# Substitutions in an antibody Fv directed at HU-beta

The target was the bacterial DNA-binding protein HU-beta.

Target sequence: MTKTELIDAIASGVDGLTKAKAEQALNVTLQAIMESVGKGDAVSLIGFGTFSQGERAERMARNPRTGEEIKVEAAKTVKFKAGQKFKDAVNA

Starting Fv, numbered sequentially along each chain: VH: QVQLVQSGAEVKETGESLNISCKVSGNDSDDLYISWVRQMPGNGLEWMGRIFRAYNVPNYRPSFQGHVTISADKSTSTAYLQWRSLKASDTAMYYCARGDDGGGRRSPFIGGLAIWGQGTMVTVSS VL: EIVMTQSPLTLPVTPGAPASISCRSSQSLQTSKGYNFLDWYLQKPGQSPQLLIYLASNRFSGVPDRFSGSGSGTDFTLKISRVEAEDVGVYYCMQNRKKTDFGQGTRLEIK

A model of the two together, with the target as the first chain:
């Protein structure tokens, strides 16, 4: 499913909602999640899941082709922990 | 090197419309907010709102909601602040400002307003 | 909106003396991961504002080390260890956790 198809689904699912307003609502939602998680807060949607900031520690790893040891830098990551309703949807 | 270049000073009358601009020159990233900040004569800084250009999403301080429109044109790397009907109390210096993401090495949401435009003076006479 | 309250509003300082500016917010500026979204700006006479400190305590590139920020939650402080003539201007704190709000400003003057 593409972003355009998701916008169409939102517009068709809400009486009187135009595609332009549906796109605006989706964009506001995506931006709000990105900003909150980027600032180190979480976004929790009951029954759906939780978006949060995670971390990957600095470490040494070995290049599987050359055997050469390389440094993997520490970084911030994005985590999603699925809620029970979402897990149930996947496991019919 | 990123710079914010604002449109020139404006002298207007109450009830007129106005559109002032803030052009990003240099290496531009559209996943940074462009903020608009008002400074009335002899007063402090007041945040008016911002736009996240990647999604074309404006956010406003409630007191400015409905009075001004913040928009952007990605093809020209320009943000806009617009009035449909100016008031005498709109006389102020207007700045645009944005963060610095270190060329993508830092989160666009955590470093302060590092880059400021030169300001646009707007004078509204009754 | 978050109310940002600075004190003092006017700060006369003898050259070479230390200075301290307080900023208080009506809500916590600290996120779950411990970031404090409080910046400090200086506006010199006739100039655009310039960033001094972000995330409460990080000096922006090129800012002299006589400037330092501290605090967390709702209570923050900017310190200048030794005021110089070029430090004259208006200092603003700004919260950036939920949209943005400036403090009223503190005008630093040389006596």
């Amino acid at each position: 499913m593409t972003k355009t198809e998701l916008i169409d689904a939102i517009a068709s699912g809400v009486d009187g909602l135009t595609k332009a307003k549906a796109e605006q609502a989706l964009n506001v939602t995506l931006q709000a999640i990105m900003e909150s998680v980027g600032k180190g807060d979480a976004v929790s949607l009951i029954g759906f899941g939780t978006f949060s900031q995670g971390e990957r520690a600095e470490r040494m790893a070995r290049n599987p082709r050359t055997g050469e040891e390389i440094k993997v830098e520490a970084a911030k990551t994005v985590k999603f922990k699925a809620g029970q309703k979402f897990k149930d949807a996947v496991n019919a | 090197q990123v710079q914010l270049v604002q449109s020139g000073a404006e002298v207007k009358e109450t009830g007129e419309s106005l559109n002032i601009s803030c052009k990003v020159s240099g290496n531009d990233s559209d996943d940074l907010y462009i903020s608009w900040v008002r400074q009335m004569p002899g007063n402090g800084l007041e945040w008016m709102g911002r736009i996240f250009r990647a999604y074309n999403v404006p956010n406003y301080r409630p007191s400015f909601q409905g009075h001004v429109t913040i928009s952007a044109d990605k093809s020209t790397s320009t943000a806009y602040l617009q009035w449909r009907s100016l008031k005498a109390s709109d006389t102020a210096m207007y700045y645009c400002a944005r963060g610095d993401d270190g060329g993508g090495r830092r989160s666009p949401f955590i470093g302060g307003l590092a880059i400021w435009g030169q300001g646009t003076m707007v004078t509204v006479s009754s | 909106e978050i109310v940002m309250t600075q004190s003092p509003l006017t700060l006369p300082v003898t050259p070479g003396a230390p200075a301290s500016i307080s900023c208080r917010s009506s809500q916590s500026l600290q996120t779950s991961k411990g970031y404090n979204f409080l910046d400090w700006y200086l506006q010199k006479p006739g100039q655009s504002p310039q960033l001094l400190i972000y995330l409460a305590s990080n000096r922006f590139s090129g800012v002299p080390d006589r400037f330092s920020g501290s605090g967390s939650g709702t209570d923050f402080t900017l310190k200048i260890s030794r005021v110089e003539a070029e430090d004259v201007g208006v200092y603003y704190c700004m919260q950036n956790r939920k949209k943005t709000d400036f403090g009223q400003g503190t005008r630093l003057e040389i006596k």

All structures and effects on binding were computed predictions, not measurements.

## Round 1: heavy R50Y + light F37L + light N96S

Following heavy R50Y + light F37L + light N96S, the complex was predicted to be about equally stable. Heavy Arg50 had formed a salt bridge with target Glu35 while lying near the like charge of target Lys39. Tyrosine instead hydrogen-bonded to and packed against that glutamate, perhaps giving up an attraction and a repulsion together.

Light Leu37 still lay against target Lys39, and light Ser96 kept a backbone hydrogen bond to it. The starting design remained the baseline.

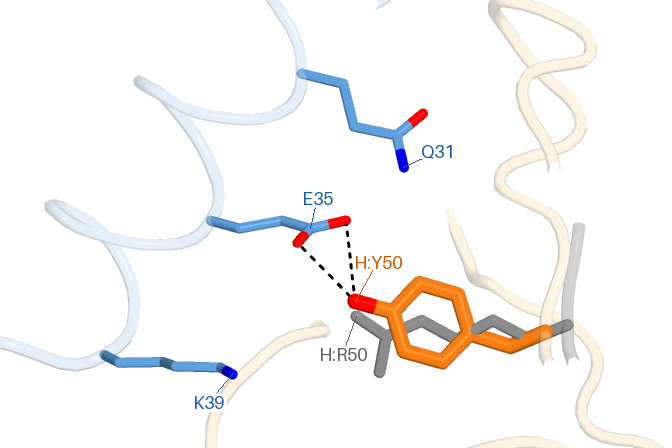
Heavy R50Y beside target Gln31, Glu35 and Lys39, with the old side chain gray, the new one orange and target residues blue. The close-ups each come from a single predicted structure, whose polar contacts are dashed; the text goes by what most predictions agree on, which may be fewer bonds.

## Round 2: heavy P108V

The heavy P108V variant was set against the baseline, and its predicted binding was indistinguishable. Neither proline nor valine at this CDR-H3 position made steady contact with the target. Neighboring heavy Phe109 gained packing against target Gly38 without evident benefit, and the substitution was dropped.

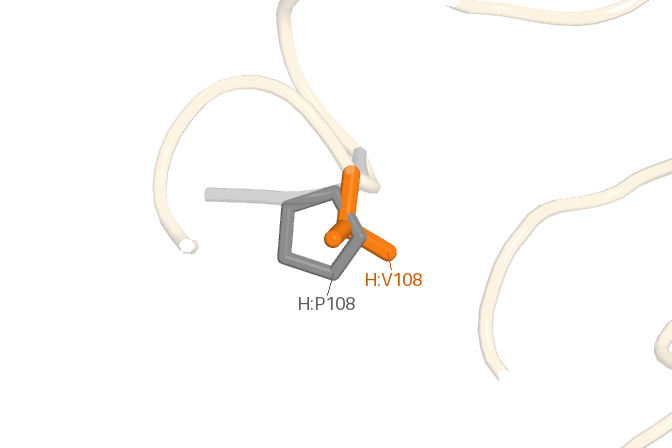
Heavy P108V, with no target residue near enough to draw.

## Round 3: heavy G111I

Grafting heavy G111I onto the baseline improved its predicted grip on the target. The contacts did not explain this: neither residue touched the target steadily, and light Tyr35 lost its packing against target Lys39. Replacing flexible glycine with a branched side chain may have steadied CDR-H3. This variant became the baseline.

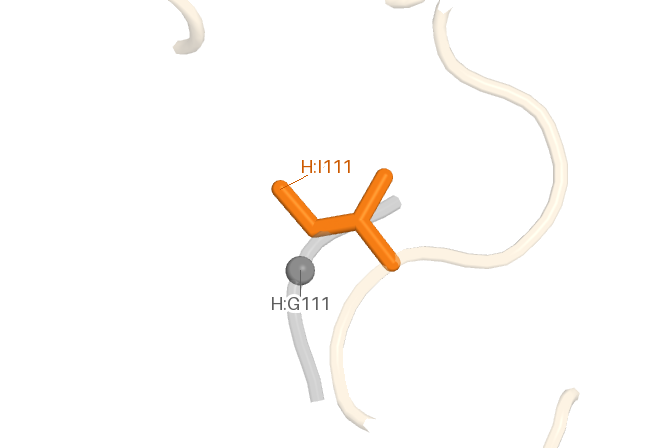
Heavy G111I, with no target residue in drawing range.

## Round 4: heavy F52K + light T31P + light Y35P

Following heavy F52K + light T31P + light Y35P, predicted affinity decreased from the baseline. Heavy Lys52 still packed against target Gln31 and added a hydrogen bond to it. In CDR-L1, however, the prolines lacked the hydroxyls of light Thr31 and Tyr35, and hydrogen bonds to the target's Lys39 backbone and Lys76 disappeared.

Heavy Tyr33 also lost its bond to target Gln31, and heavy Tyr55 its packing against target Leu30 and Met34. No single substitution could be blamed, and none was kept.

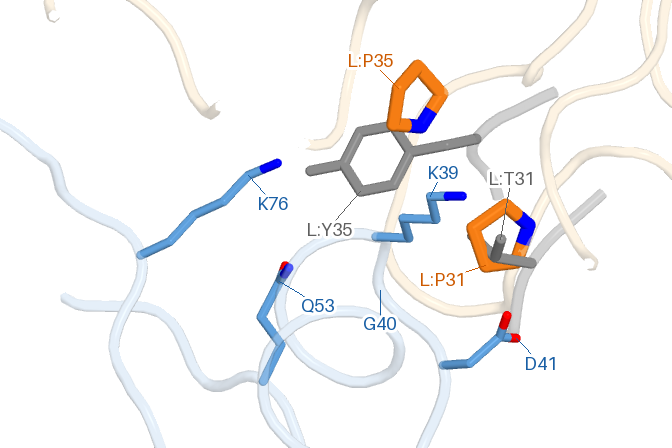
Light T31P + light Y35P with target Lys39, Gly40, Asp41, Gln53 and Lys76.

## Round 5: light S32A

For light S32A, computed binding was essentially unaltered. Alanine lost the serine side chain's hydrogen bond to target Asp41 but preserved the backbone bonds to target Gly40 and Asp41, suggesting that this CDR-L1 hydroxyl contributed little. The baseline retained serine.

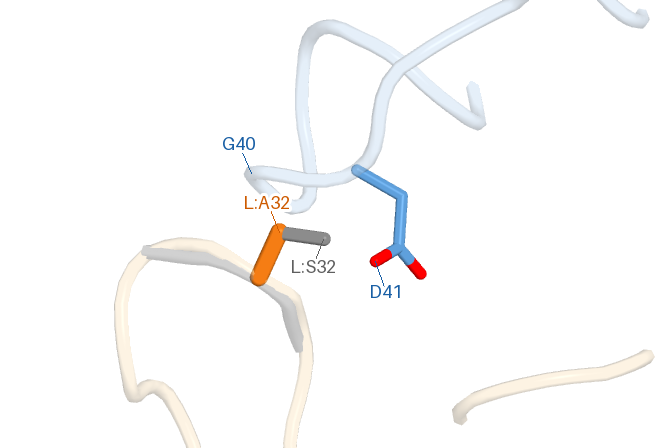
Light S32A beside target Gly40 and Asp41.

## Round 6: light Y35R

The light Y35R variant was a weaker predicted binder than the baseline. Tyrosine had rested against target Gly40 and hydrogen-bonded to target Lys76. Arginine instead bonded to the backbone of target Gly38, while light Ser32 lost a bond to target Asp41. A flexible, positive side chain probably suited this lysine-bearing surface less well, and tyrosine stayed.

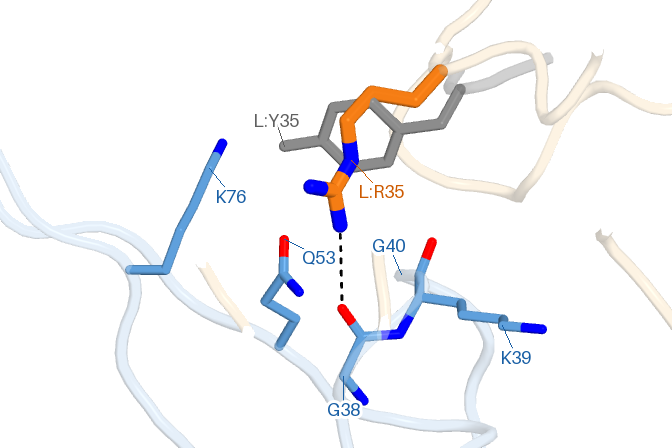
Light Y35R with target Gly38, Lys39, Gly40, Gln53 and Lys76.

## Round 7: light N96Y

Following light N96Y, the modelled complex was less stable. This CDR-L3 position kept its backbone hydrogen bond to target Lys39, and contacts were even gained elsewhere, so the contacts left the decline unexplained. Since serine had been tolerated in round 1, tyrosine's bulk was a possible cause. The baseline stood.

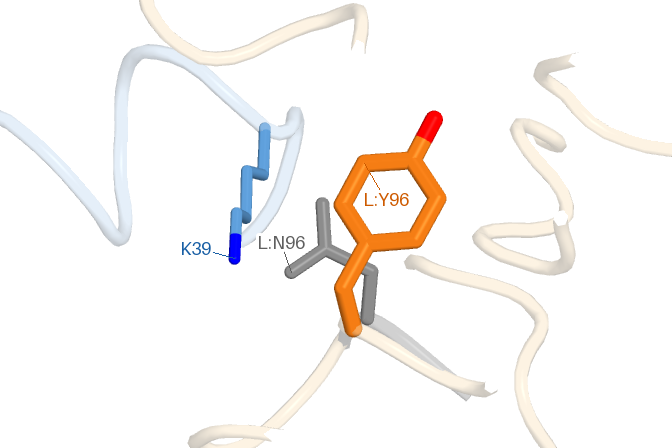
Light N96Y beside target Lys39.

## Round 8: heavy Y33F + light T31Q + light K33M

When heavy Y33F + light T31Q + light K33M was compared with the baseline, its predicted binding was far inferior. The variant could not be placed reliably on the target and was discarded.

In CDR-H1, heavy Tyr33 had hydrogen-bonded to target Gln31 and Glu35, which phenylalanine's ring could not do. Light Thr31 and Lys33 had bonded to the target backbone at Lys39 and Gln53, respectively. Disturbing any of these polar links could have contributed.

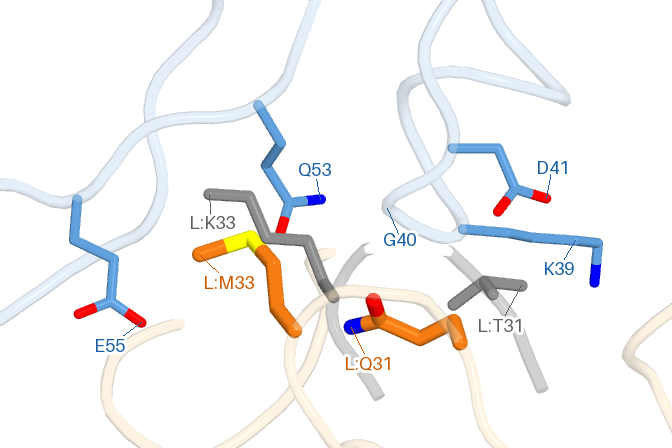
Light T31Q + light K33M with target Lys39, Gly40, Asp41, Gln53 and Glu55.

## Round 9: heavy Y33W + heavy R50L + light K33R

Introducing heavy Y33W + heavy R50L + light K33R greatly loosened the baseline's predicted grip. No dependable binding geometry emerged. Arginine preserved the charge at light position 33, but the heavy substitutions removed both the hydroxyl and the positive charge that had engaged target Glu35. That was a plausible, unisolated cause, and the set was rejected.

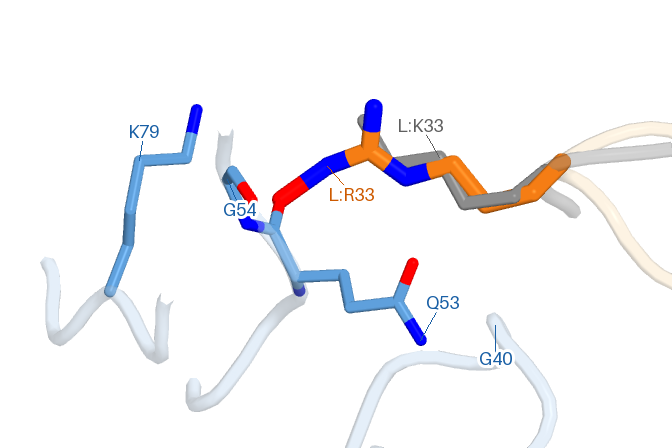
Light K33R with target Gly40, Gln53, Gly54 and Lys79.

## Round 10: heavy D101L

After heavy D101L, predicted affinity was maintained. Neither aspartate nor leucine engaged the target steadily from this CDR-H3 position, which may be why exchanging a charge for a hydrophobic group mattered little. The baseline was unchanged.

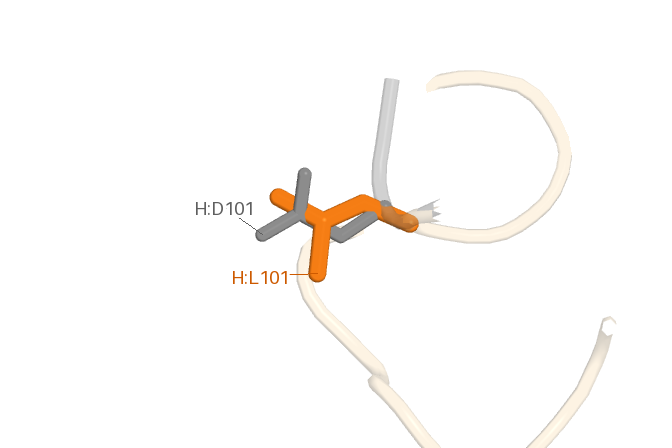
Heavy D101L, with no target residue close enough to show.

## Round 11: heavy Y55Q + heavy V57F + heavy F109V

For heavy Y55Q + heavy V57F + heavy F109V, computed binding was far weaker. In CDR-H2, heavy Tyr55 had covered target Asn27, Leu30, Gln31 and Met34, and heavy Val57 had met target Asn27, Val28 and Gln31. Heavy Phe109 had lain against target Met34, Glu35 and Lys39.

The set thus reshaped much of the surface facing the target helix. Its placement was too uncertain to reveal new contacts, and it was not kept.

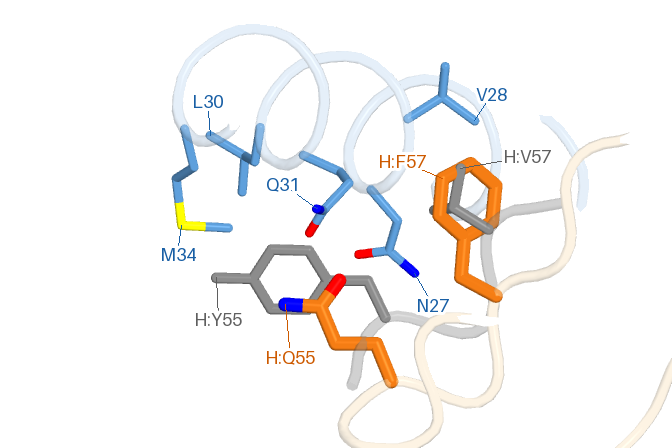
Heavy Y55Q + heavy V57F with target Asn27, Val28, Leu30, Gln31 and Met34.

## Round 12: heavy Y33L + heavy R50Y + light T31W

The heavy Y33L + heavy R50Y + light T31W variant was a far weaker predicted binder than the baseline. It had no trustworthy bound arrangement and was dropped. Heavy R50Y had been tolerated in round 1, though with heavy Tyr33 present. Losing that tyrosine's bonds to target Gln31 and Glu35 was one possible cause, and crowding the target's Lys39 to Asp41 stretch with tryptophan was another.

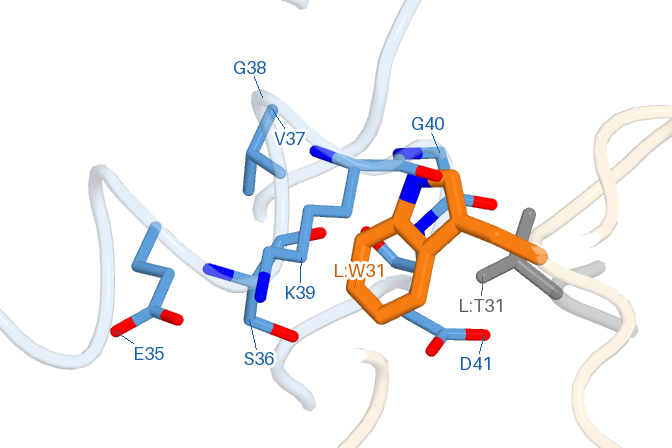
Light T31W, laid onto the earlier design's pose, with target residues Glu35 through Asp41.

## Round 13: heavy I110F

Following heavy I110F, the complex was predicted to be about as stable as before. Both side chains only grazed target Gly38, so the ring apparently found little extra surface to cover. Light Tyr35 lost its hydrogen bond to target Lys76, hinting that this bond alone was not decisive. Isoleucine stayed.

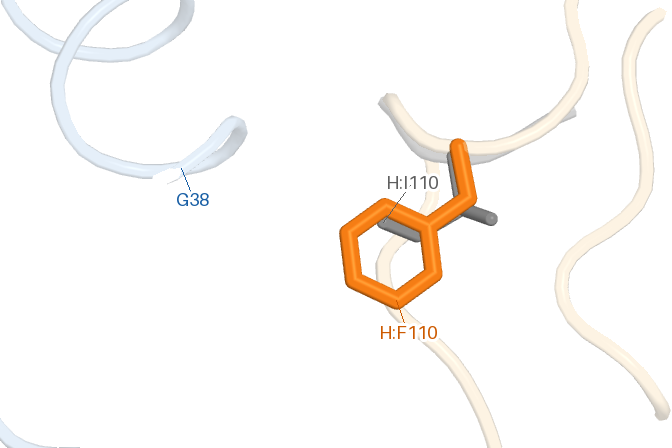
Heavy I110F beside target Gly38.

## Round 14: heavy Y55D + light F37D + light N96R

Set against the baseline, heavy Y55D + light F37D + light N96R showed far inferior predicted binding. Aspartates replaced two rings that had packed against the target helix, and arginine brought positive charge to a position beside target Lys39. Lost packing and repulsion were both plausible, but no reliable complex was available to distinguish them. The set was discarded.

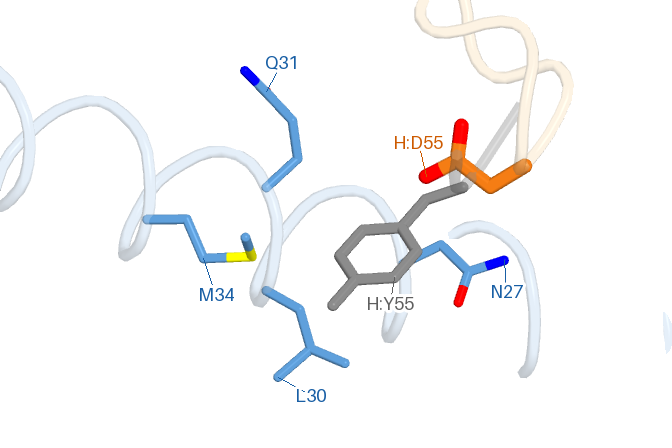
Heavy Y55D, laid onto the earlier design's pose, with target Asn27, Leu30, Gln31 and Met34.

## Round 15: heavy Y55Q

Grafting heavy Y55Q alone onto the baseline greatly loosened its predicted grip, leaving no credible placement on the target. Glutamine presumably could not replace the broad ring lying across target Asn27, Leu30, Gln31 and Met34. Loss of this ring could also have sufficed in rounds 11 and 14, although that did not clear the accompanying substitutions. Tyrosine was retained.

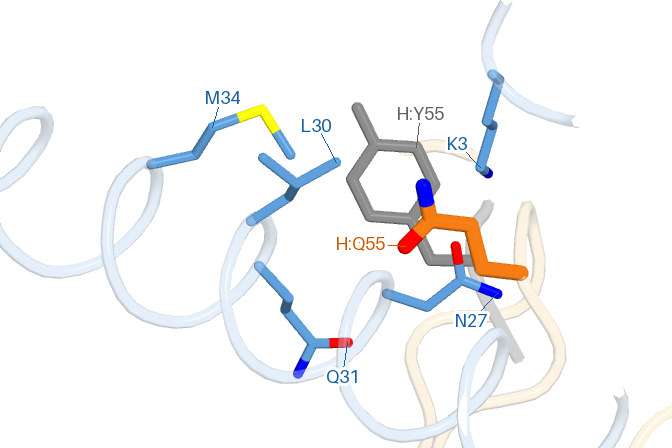
Heavy Y55Q with target Lys3, Asn27, Leu30, Gln31 and Met34.

## Round 16: heavy A54L + heavy P58I + light T31N

Following heavy A54L + heavy P58I + light T31N, predicted affinity increased over the baseline. In CDR-H2, heavy Leu54 reached the hydrophobic side chain of target Met34, which alanine had not, while heavy position 58 remained without steady contact. Light Asn31 kept the hydrogen bond to the target Lys39 backbone but packed only against target Asp41.

Elsewhere, heavy Ser107 gained a bond to the target Gly38 backbone, and heavy Arg50 was no longer close to target Lys39. Light Ser32 and Lys33 lost their backbone bonds to target Gly40. The gains apparently outweighed the losses, though no substitution could be credited alone. All three entered the baseline.

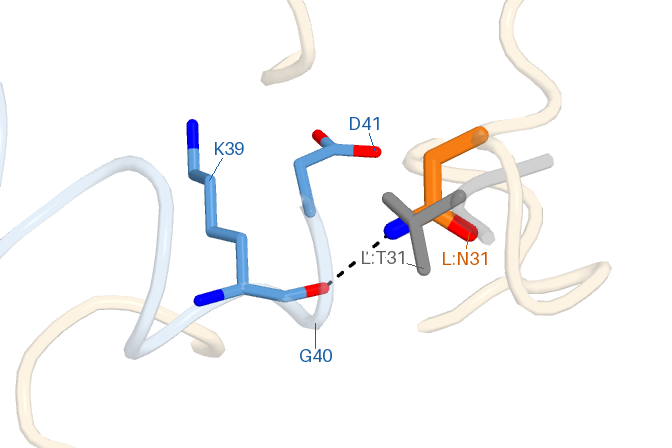
Light T31N with target Lys39, Gly40 and Asp41.

## Round 17: heavy I110F

For heavy I110F on the new baseline, computed binding was essentially unaltered. Isoleucine had only brushed target Gly38 and Lys39, whereas phenylalanine packed against that lysine, and light Arg97 gained a backbone bond to it. The added contacts brought no evident advantage, and the substitution was not adopted.

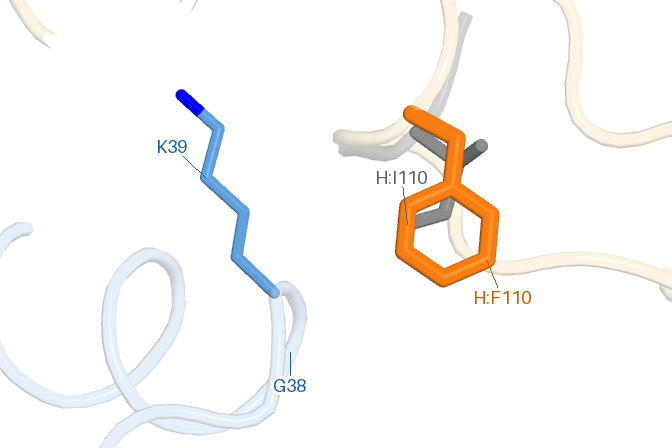
Heavy I110F beside target Gly38 and Lys39.

## Round 18: heavy F109S

The heavy F109S variant was a weaker predicted binder than the baseline. Phenylalanine had spanned target Met34, Glu35 and Lys39, but small, polar serine made no steady contact. Heavy Ser107 also lost its bond to target Gly38, suggesting that the ring both covered the helix and positioned CDR-H3. Phenylalanine stayed.

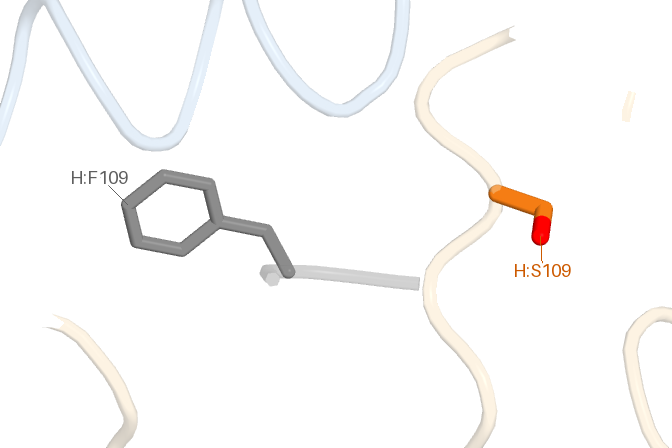
Heavy F109S, with the old binder laid onto the new pose and no target residue near enough to draw.

## The final design

The best design carried heavy G111I from round 3 and heavy A54L + heavy P58I + light T31N from round 16. Its predicted binding was far better than the starting design's, with moderate confidence in the modelled interface.

Final sequence: VH: QVQLVQSGAEVKETGESLNISCKVSGNDSDDLYISWVRQMPGNGLEWMGRIFRLYNVINYRPSFQGHVTISADKSTSTAYLQWRSLKASDTAMYYCARGDDGGGRRSPFIIGLAIWGQGTMVTVSS VL: EIVMTQSPLTLPVTPGAPASISCRSSQSLQNSKGYNFLDWYLQKPGQSPQLLIYLASNRFSGVPDRFSGSGSGTDFTLKISRVEAEDVGVYYCMQNRKKTDFGQGTRLEIK

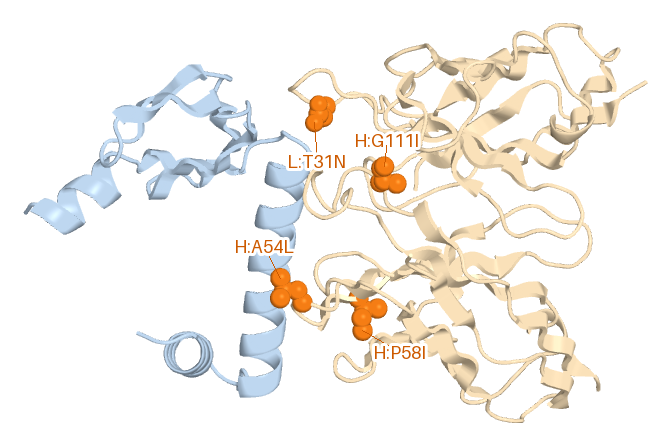
The whole final complex, with the target pale blue, the binder pale orange and side chains that differ from the start as orange spheres.

## What HU-beta wanted from a binder

Along the target helix from Asn27 to Lys39, the predictions favored aromatic rings at heavy 55 and 109, each supported by a single substitution. Heavy Phe52, Leu54 and Val57 added hydrophobic packing, while heavy Tyr33 and Arg50 supplied polar partners for target Glu35, although these positions were changed only in combinations.

Around target Lys39 to Asp41, the favored designs had a compact hydrogen-bonding residue at light 31, tyrosine at light 35, a hydrophobic residue at light 37 and a small one at light 96. Away from direct contact, isoleucine was preferred to glycine at heavy 111.

The predictions argued against replacing the rings at heavy 55 or 109 with smaller polar side chains, and against arginine at light 35 or bulk at light 96. Less directly, they also warned against giving up heavy Tyr33.